# Designing a minibinder against a Bradyrhizobium DUF6894 protein

The surface that this binder covers on its target, a DUF6894 domain-containing protein from Bradyrhizobium, spans a helix, neighbouring strands and the loops around them. It mixes hydrophobic side chains with acidic residues and exposed backbone. All structures and binding outcomes described here are computed predictions, and none comes from an assay.

Target sequence: MPIFYFDLRDGDAISVDEVGMRLPGLAPARDLAMQVLNSFATQAEGNPQKSYLCEMIIEVRDEKGNVSEVTRRRPTRH

Starting binder, 77 residues: MRTVKVEIFSLRDVLELAKQGPVQIETDYGYIIAESVEKDDKIYLTIEFYKDNTLFLTLYLVFTKKGRLTIGTIQAA

Predicted structure:
């Protein structure tokens, strides 16, 4: 199974994964990153003062150096 | 360890809760367990993410005493 690395960006800070995880492909790797992001609340319309989630990004990096960005953006209208 | 059911929007929200002692935070998808240790001029935050009562990921984060993230490491379970 290929290895995927999960780098975390939080504003101007970066966390680099040097361990990685064996996963069957990019889709399950992106699902894992999304599960981490889904542990955080999104901004509700009635509480805009707690809206930092859209700034956190997880970059899923494969062994070849290809990067797939995973983010939990604010829900688009409609 | 205390258990809270509050919304968290950022890593800083987790840090502030963990500064008050080890904490389990209930989320929509499971829960996280966080604790921090202040050593020298840094704060070390460990966050474990659980789904279906199974640990799937751990974050090891280092903050300055002012609360700025300086480095982190992600470890899959």
């Amino acid at each position: 199974m290929p290895i995927f690395y999960f780098d975390l960006r939080d504003g101007d800070a970066i966390s680099v994964d040097e361990v990685g995880m064996r996963l069957p492909g990019l889709a399950p790797a992106r699902d894992l990153a999304m599960q981490v992001l889904n542990s955080f609340a999104t901004q509700a319309e009635g509480n805009p003062q707690k809206s930092y989630l859209c700034e956190m990004i997880i970059e899923v990096r494969d062994e070849k150096g290809n990067v797939s960005e995973v983010t939990r953006r604010r829900p688009t209208r409609h | 360890m205390r258990t809270v059911k509050v919304e968290i929007f950022s890593l800083r929200d987790v840090l502030e809760l963990a500064k008050q002692g080890p904490v389990q935070i209930e989320t929509d998808y499971g829960y996280i367990i966080a604790e921090s240790v202040e050593k020298d001029d840094k704060i070390y935050l460990t966050i474990e993410f659980y789904k279906d009562n199974t640990l799937f990921l751990t974050l090891y984060l280092v903050f300055t005493k002012k609360g700025r993230l300086t480095i982190g490491t992600i470890q899959a379970a």

Target residues are labelled as such, and all others belong to the binder. At the start, strands 4 and 5 of the binder lie against the target helix around target V36, while strand 6 runs past target F6 and S15. L11, in helix 1, reaches target D10, F40 and M56. Each design is made from, and compared with, the best one so far, called the incumbent.

1. With L61F in strand 5 and I74V in strand 6, predicted binding is weaker. In the incumbent, L61 grazes target L8 and I74 rests on target F6. The variant has no reliable pose, so it is unclear whether the cost lies in added bulk at 61, lost bulk at 74 or both. The starting design remains the incumbent.

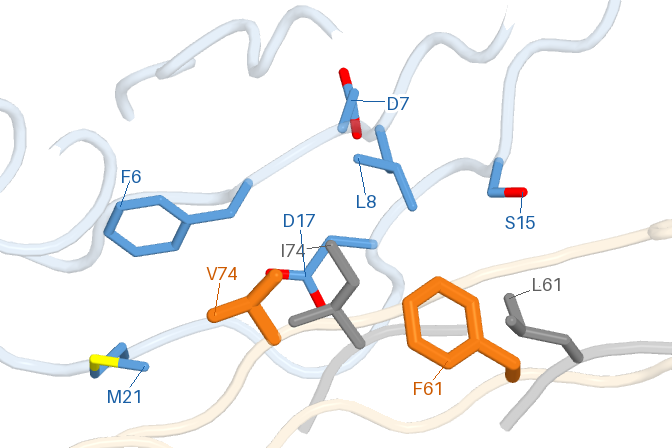
L61F and I74V near target F6, L8 and M21, with old side chains in gray, new ones in orange and target residues in blue. Dashes in these pictures mark polar contacts in a single prediction; the text goes by what most predictions agree on, which may be fewer bonds.

2. I71K, in strand 6, increases predicted affinity. Isoleucine has no lasting contact here, whereas the backbone of K71 hydrogen-bonds to target S15. I74 also gains target M21, while L69 loses target A13. A positive charge plausibly suits a site near target E18, although no salt bridge appears in this model. This design becomes the incumbent.

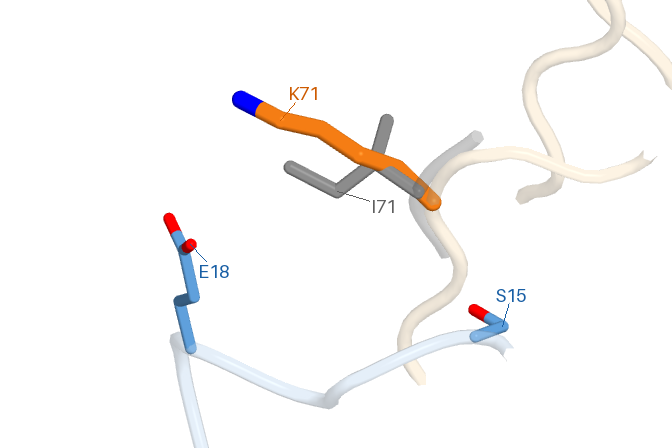
I71K beside target S15 and E18, with the old binder laid onto the new pose.

3. Combining F9R in a loop with F49L in strand 4 sends computed binding up sharply. R9 gives up phenylalanine's contact with target L53 and only brushes target C54 and E55. L49 keeps target V36, S39 and F40, and L59 now reaches target V36 too. A smaller residue at 49 may let the sheet settle against the helix, but neither substitution is tested alone. Both are carried forward.

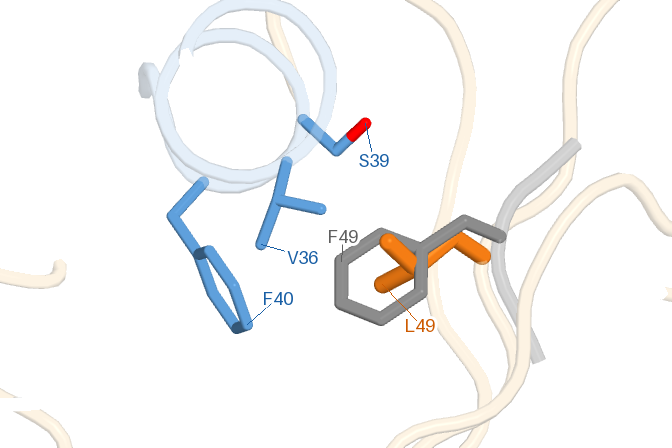
F49L with target V36, S39 and F40.

4. The design carrying L69I, in the loop before strand 6, and K71I is expected to be a much weaker binder. In the incumbent, L69 lies against target S15, and K71 now has a salt bridge to target E18 as well as its backbone hydrogen bond. Isoleucine cannot form that bridge, which may contribute, though the variant cannot be placed with confidence. The incumbent stays.

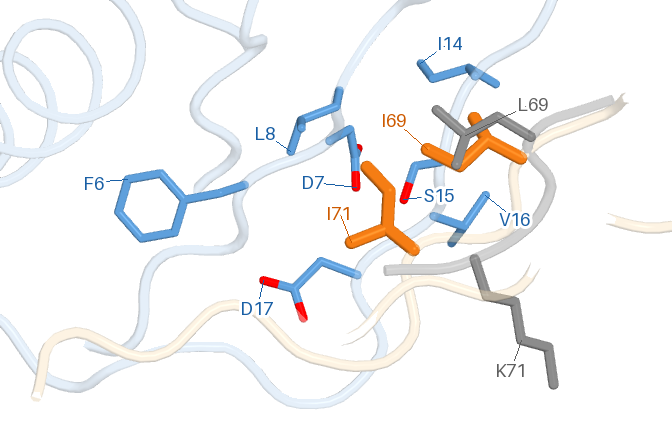
L69I and K71I near target I14, S15 and V16, with the variant laid onto the earlier design's pose.

5. Predicted affinity is higher with L57A, in strand 5. Leucine presses against target L32, while alanine only skims target L32 and V36. Elsewhere F56 gains target V36, A76 gains target M21 and Q75 hydrogen-bonds to the backbone of target G20, although R68 loses its salt bridge to target D12. Trimming this side chain may help its neighbours fit. L57A joins the incumbent.

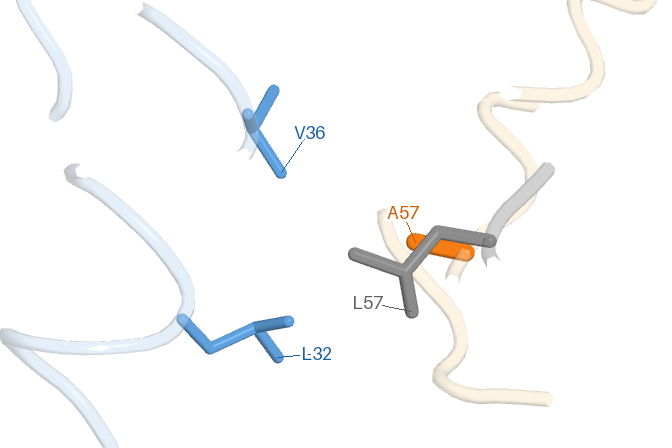
L57A with target L32 and V36.

6. Two loop substitutions, S10T and Y29A, leave predicted binding about the same. Serine and threonine both make only marginal contact with target D10. Y29 leans on target N38 and A41, whereas alanine just reaches target N38 and S39, so the ring seems dispensable in this setting. Neither substitution is kept.

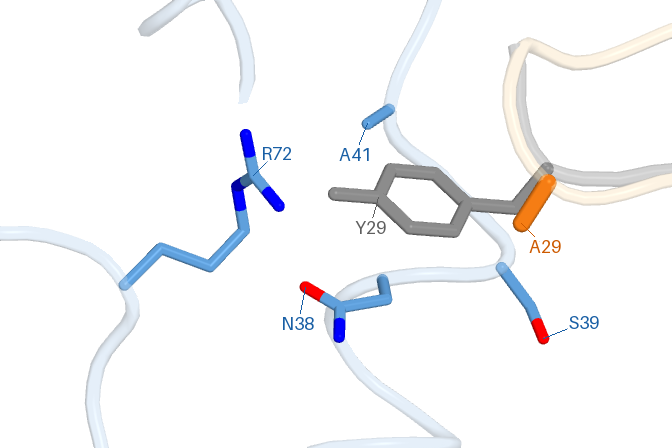
Y29A with target N38, S39, A41 and R72.

7. V6T, in a loop, makes no clear difference to computed binding. Both side chains merely graze target T42, so exchanging a methyl group for a hydroxyl probably matters little at this edge of the interface. The incumbent keeps valine.

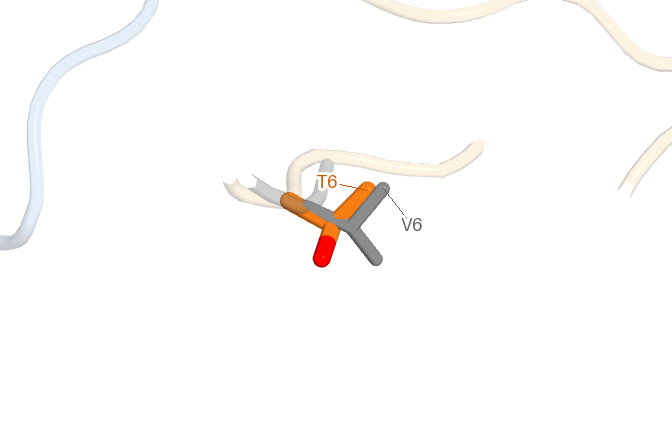
V6T, with no target residue close enough to be drawn.

8. With I8V and R9F in the same loop, predicted affinity holds roughly level. V8 loses isoleucine's contact with target F40 but makes a backbone hydrogen bond with target A41. F9 covers target A41, T42 and Q43, where R9 only brushes target L53 and C54. T27 and D28 lose hydrogen bonds, so gains and losses may cancel. The result hints that F49L matters more than F9R in design 3, without isolating it. The incumbent is unchanged.

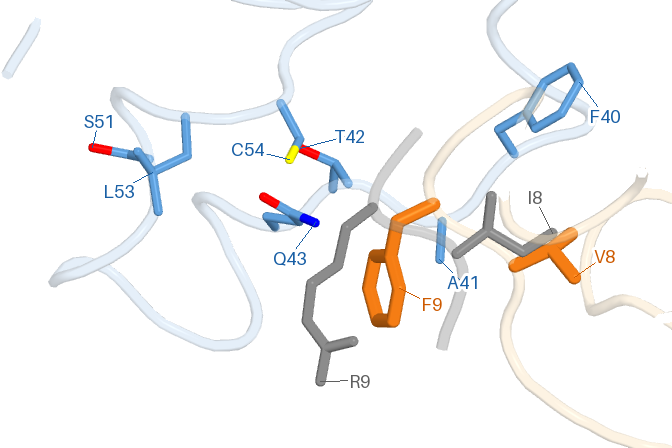
I8V and R9F among target F40, A41, T42, Q43 and L53.

9. E7D in that loop and T70I in strand 6 give much the same predicted binding. D7 trades faint contact with target T42 and Q43 for a salt bridge to target K50. Meanwhile, positions 70 and 72 lose their backbone hydrogen bonds with target V16. The new charge pair may offset looser strand pairing. Neither substitution is carried forward.

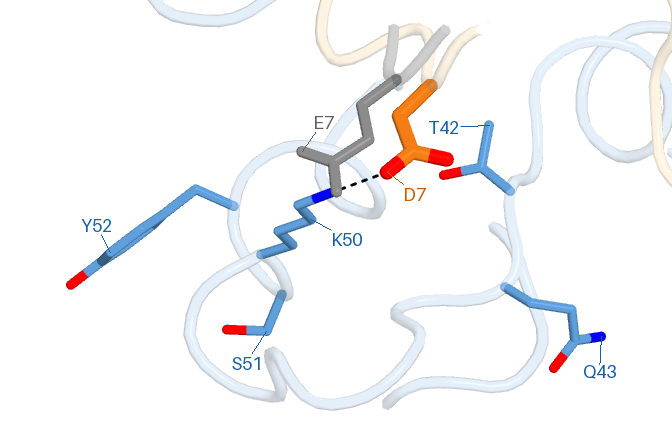
E7D with target T42, Q43 and K50.

10. Computed binding goes down with T27N in a loop and L59F in strand 5. T27 hydrogen-bonds to the backbone of target S39, and N27 extends this to target N38 and A41. F59 keeps target V36 and F40 and adds target L8. However, I8 loses target F40, and D28 loses its contact with target T42 and its hydrogen bond to target Q43. The larger residues may displace their neighbours. The incumbent stands.

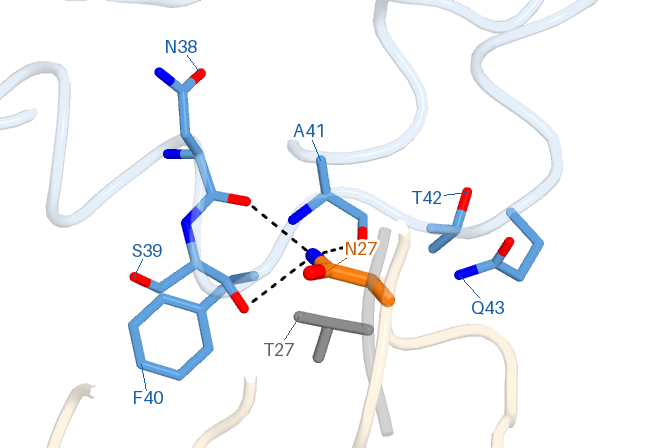
T27N with target N38, S39, A41 and T42.

11. Pairing V6T with E7W leaves predicted affinity essentially unchanged. T6 has no persistent contact, while tryptophan spreads over target A44, N47 and K50, far more than glutamate touches. I8 loses target F40, so extra surface at the rim may come at the expense of packing nearer the centre. Neither substitution is retained.

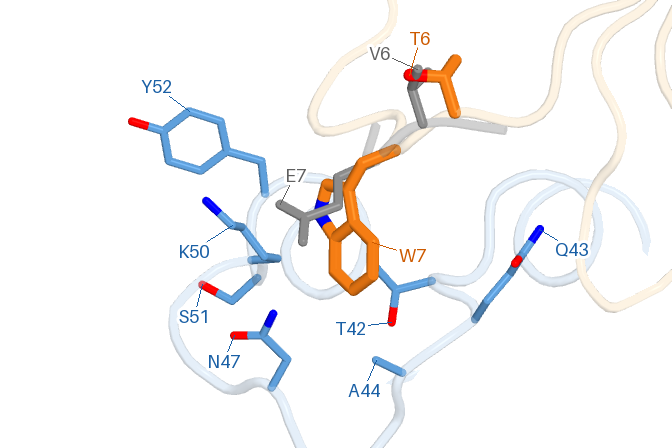
V6T and E7W near target T42, A44, N47 and K50.

12. I74E and Q75G, both in strand 6, make predicted binding far weaker. In the incumbent, I74 sits against target F6 and V36, and Q75 hydrogen-bonds to the backbone of target G20. No trustworthy pose emerges for the variant. A carboxylate is costly to bury and glycine tends to destabilise strands, so either could be responsible. The incumbent stays.

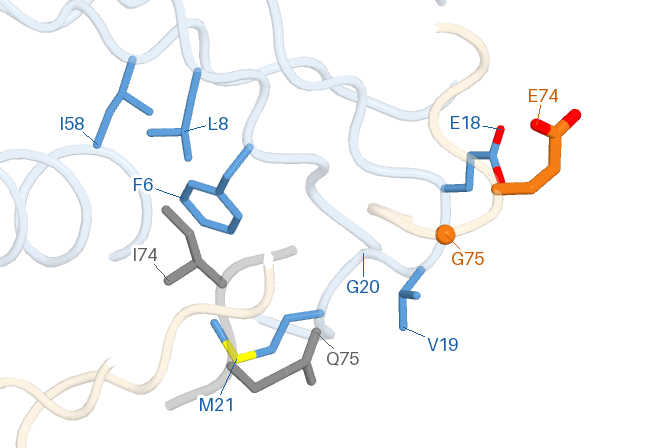
I74E and Q75G near target F6, G20 and M21, with the variant laid onto the earlier design's pose.

13. Predicted affinity decreases with E26R in strand 2 and K71E. Position 26 goes from no stable contact to a light touch on target T42. E71 keeps the backbone hydrogen bond to target S15 but loses the salt bridge to target E18, and G72 loses its pairing with target V16. Repulsion between the two glutamates is a plausible cause, though E26R may contribute. Both substitutions are dropped.

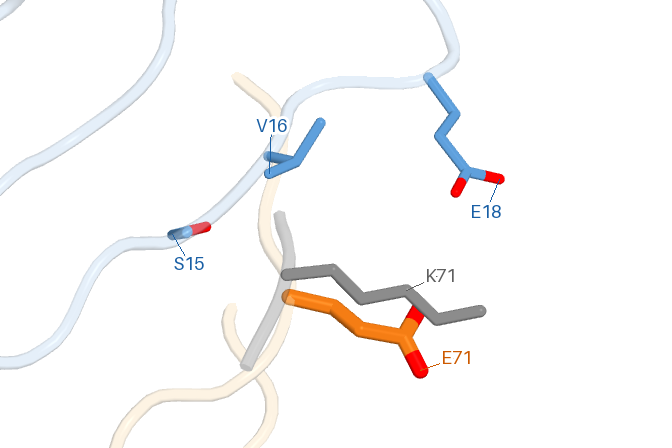
K71E with target S15, V16 and E18.

14. The design with L11F in helix 1 and D28F in a loop is expected to be a stronger binder. F11 keeps leucine's partners, target D10, F40 and M56, and may fill the space between them more fully. F28 preserves the backbone hydrogen bond with target A41 and lies along target T42, Q43 and now A44. R9 and R12 gain backbone hydrogen bonds to target E55 and D10 respectively, while strand 6 loses some hydrogen bonds. The credit cannot be divided, and both substitutions enter the incumbent.

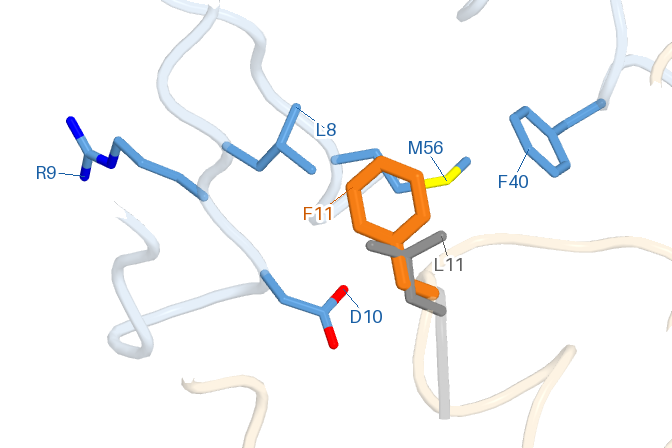
L11F with target L8, D10, F40 and M56.

15. After I32L, in strand 3, computed binding stays about where it is. Both isomers contact target F40, which suggests that this position tolerates either branching pattern. The incumbent keeps isoleucine.

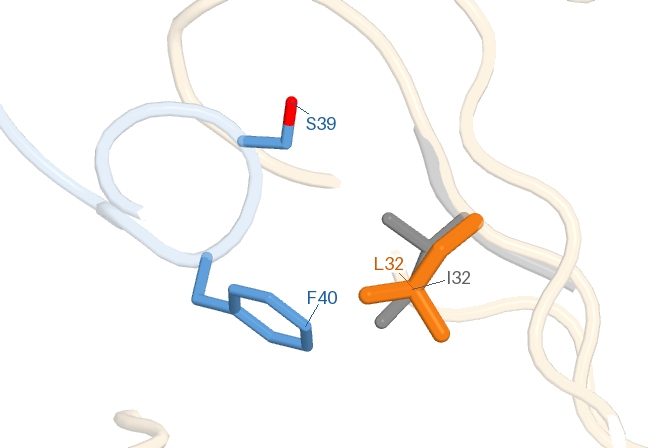
I32L with target S39 and F40.

16. F11R gives a much lower predicted affinity. Arginine forms a salt bridge with target D10 but abandons the ring's contacts with target F40 and M56. The binder shifts, and I8 loses those same partners. Since leucine and phenylalanine both occupy this site, it appears to need hydrophobic bulk that a charge pair cannot replace. F11 stays.

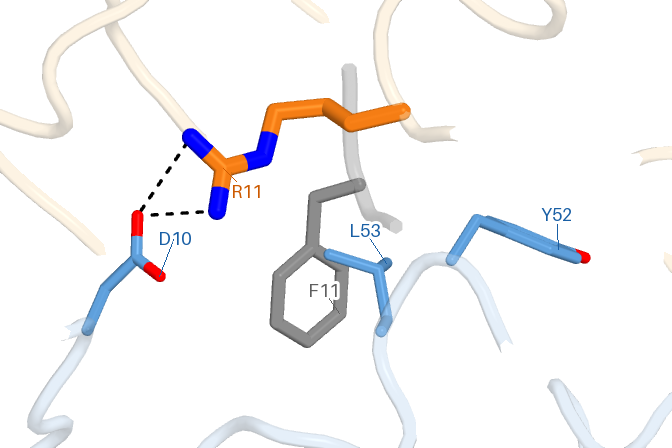
F11R with target D10, Y52 and L53, with the old binder laid onto the new pose.

17. With L61H and K71E, computed binding goes down steeply. H61 engages target L8 more closely than leucine does and hydrogen-bonds to target S15. E71 gains a backbone hydrogen bond to target S15 but again forfeits the bridge to target E18, while F28 loses target Q43 and A44. Burying a polar histidine may compound charge repulsion, though the two effects are not separated. The incumbent is retained.

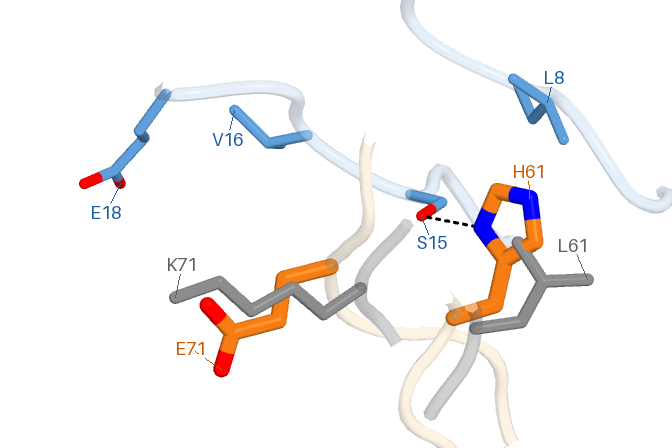
L61H and K71E with target L8, S15, V16 and E18.

18. R68K, in the loop before strand 6, leaves predicted binding about the same. Lysine keeps the contact with target A13 but loses arginine's salt bridge and hydrogen bond to target D12, suggesting that these contribute little. The incumbent keeps arginine.

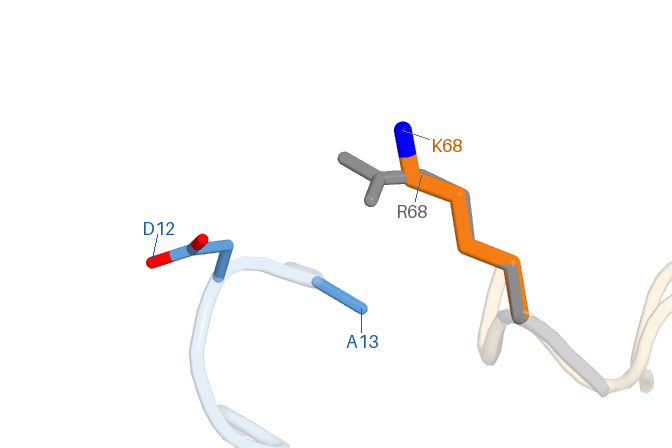
R68K with target D12 and A13.

The best design overall is design 14, which carries F9R, L11F, D28F, F49L, L57A and I71K. Its predicted affinity is far higher than that of the start, and its interface is modelled with confidence.

Final sequence: MRTVKVEIRSFRDVLELAKQGPVQIETFYGYIIAESVEKDDKIYLTIELYKDNTLFATLYLVFTKKGRLTKGTIQAA

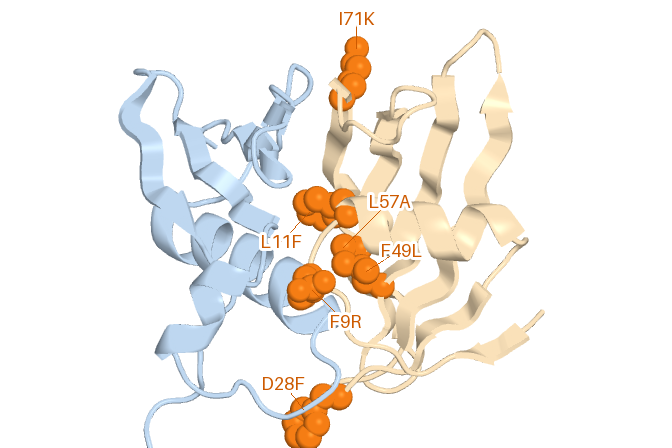
The whole final complex, with the target in pale blue, the binder in pale orange and side chains that differ from the start as orange spheres.

The predictions favor a hydrophobic centre built around target V36, F40 and M56, supplied by I8, F11, V14, I32, I47, L49 and L59. Position 11 calls for a large nonpolar side chain. Facing the target helix, they lean toward modest size: alanine is preferred to leucine at 57, and leucine appears suitable at 49 and 59, although that evidence comes from paired substitutions.

Around this centre, the predictions favor lysine at 71, near target E18, and support keeping isoleucine at 74 against target F6, M21 and V36. T27 and F28 hold the target backbone at S39 and A41. The substitutions tried at 6, 7, 10, 29 and 68 leave predicted binding little changed.

The clearest thing to avoid is arginine at 11. Designs with glutamate or isoleucine at 71, valine or glutamate at 74, or a ring at 59 or 61 also have weaker predicted binding, mostly in combination with another substitution. An added salt bridge or hydrogen bond does not by itself raise predicted affinity, least of all when the hydrophobic centre loses contact.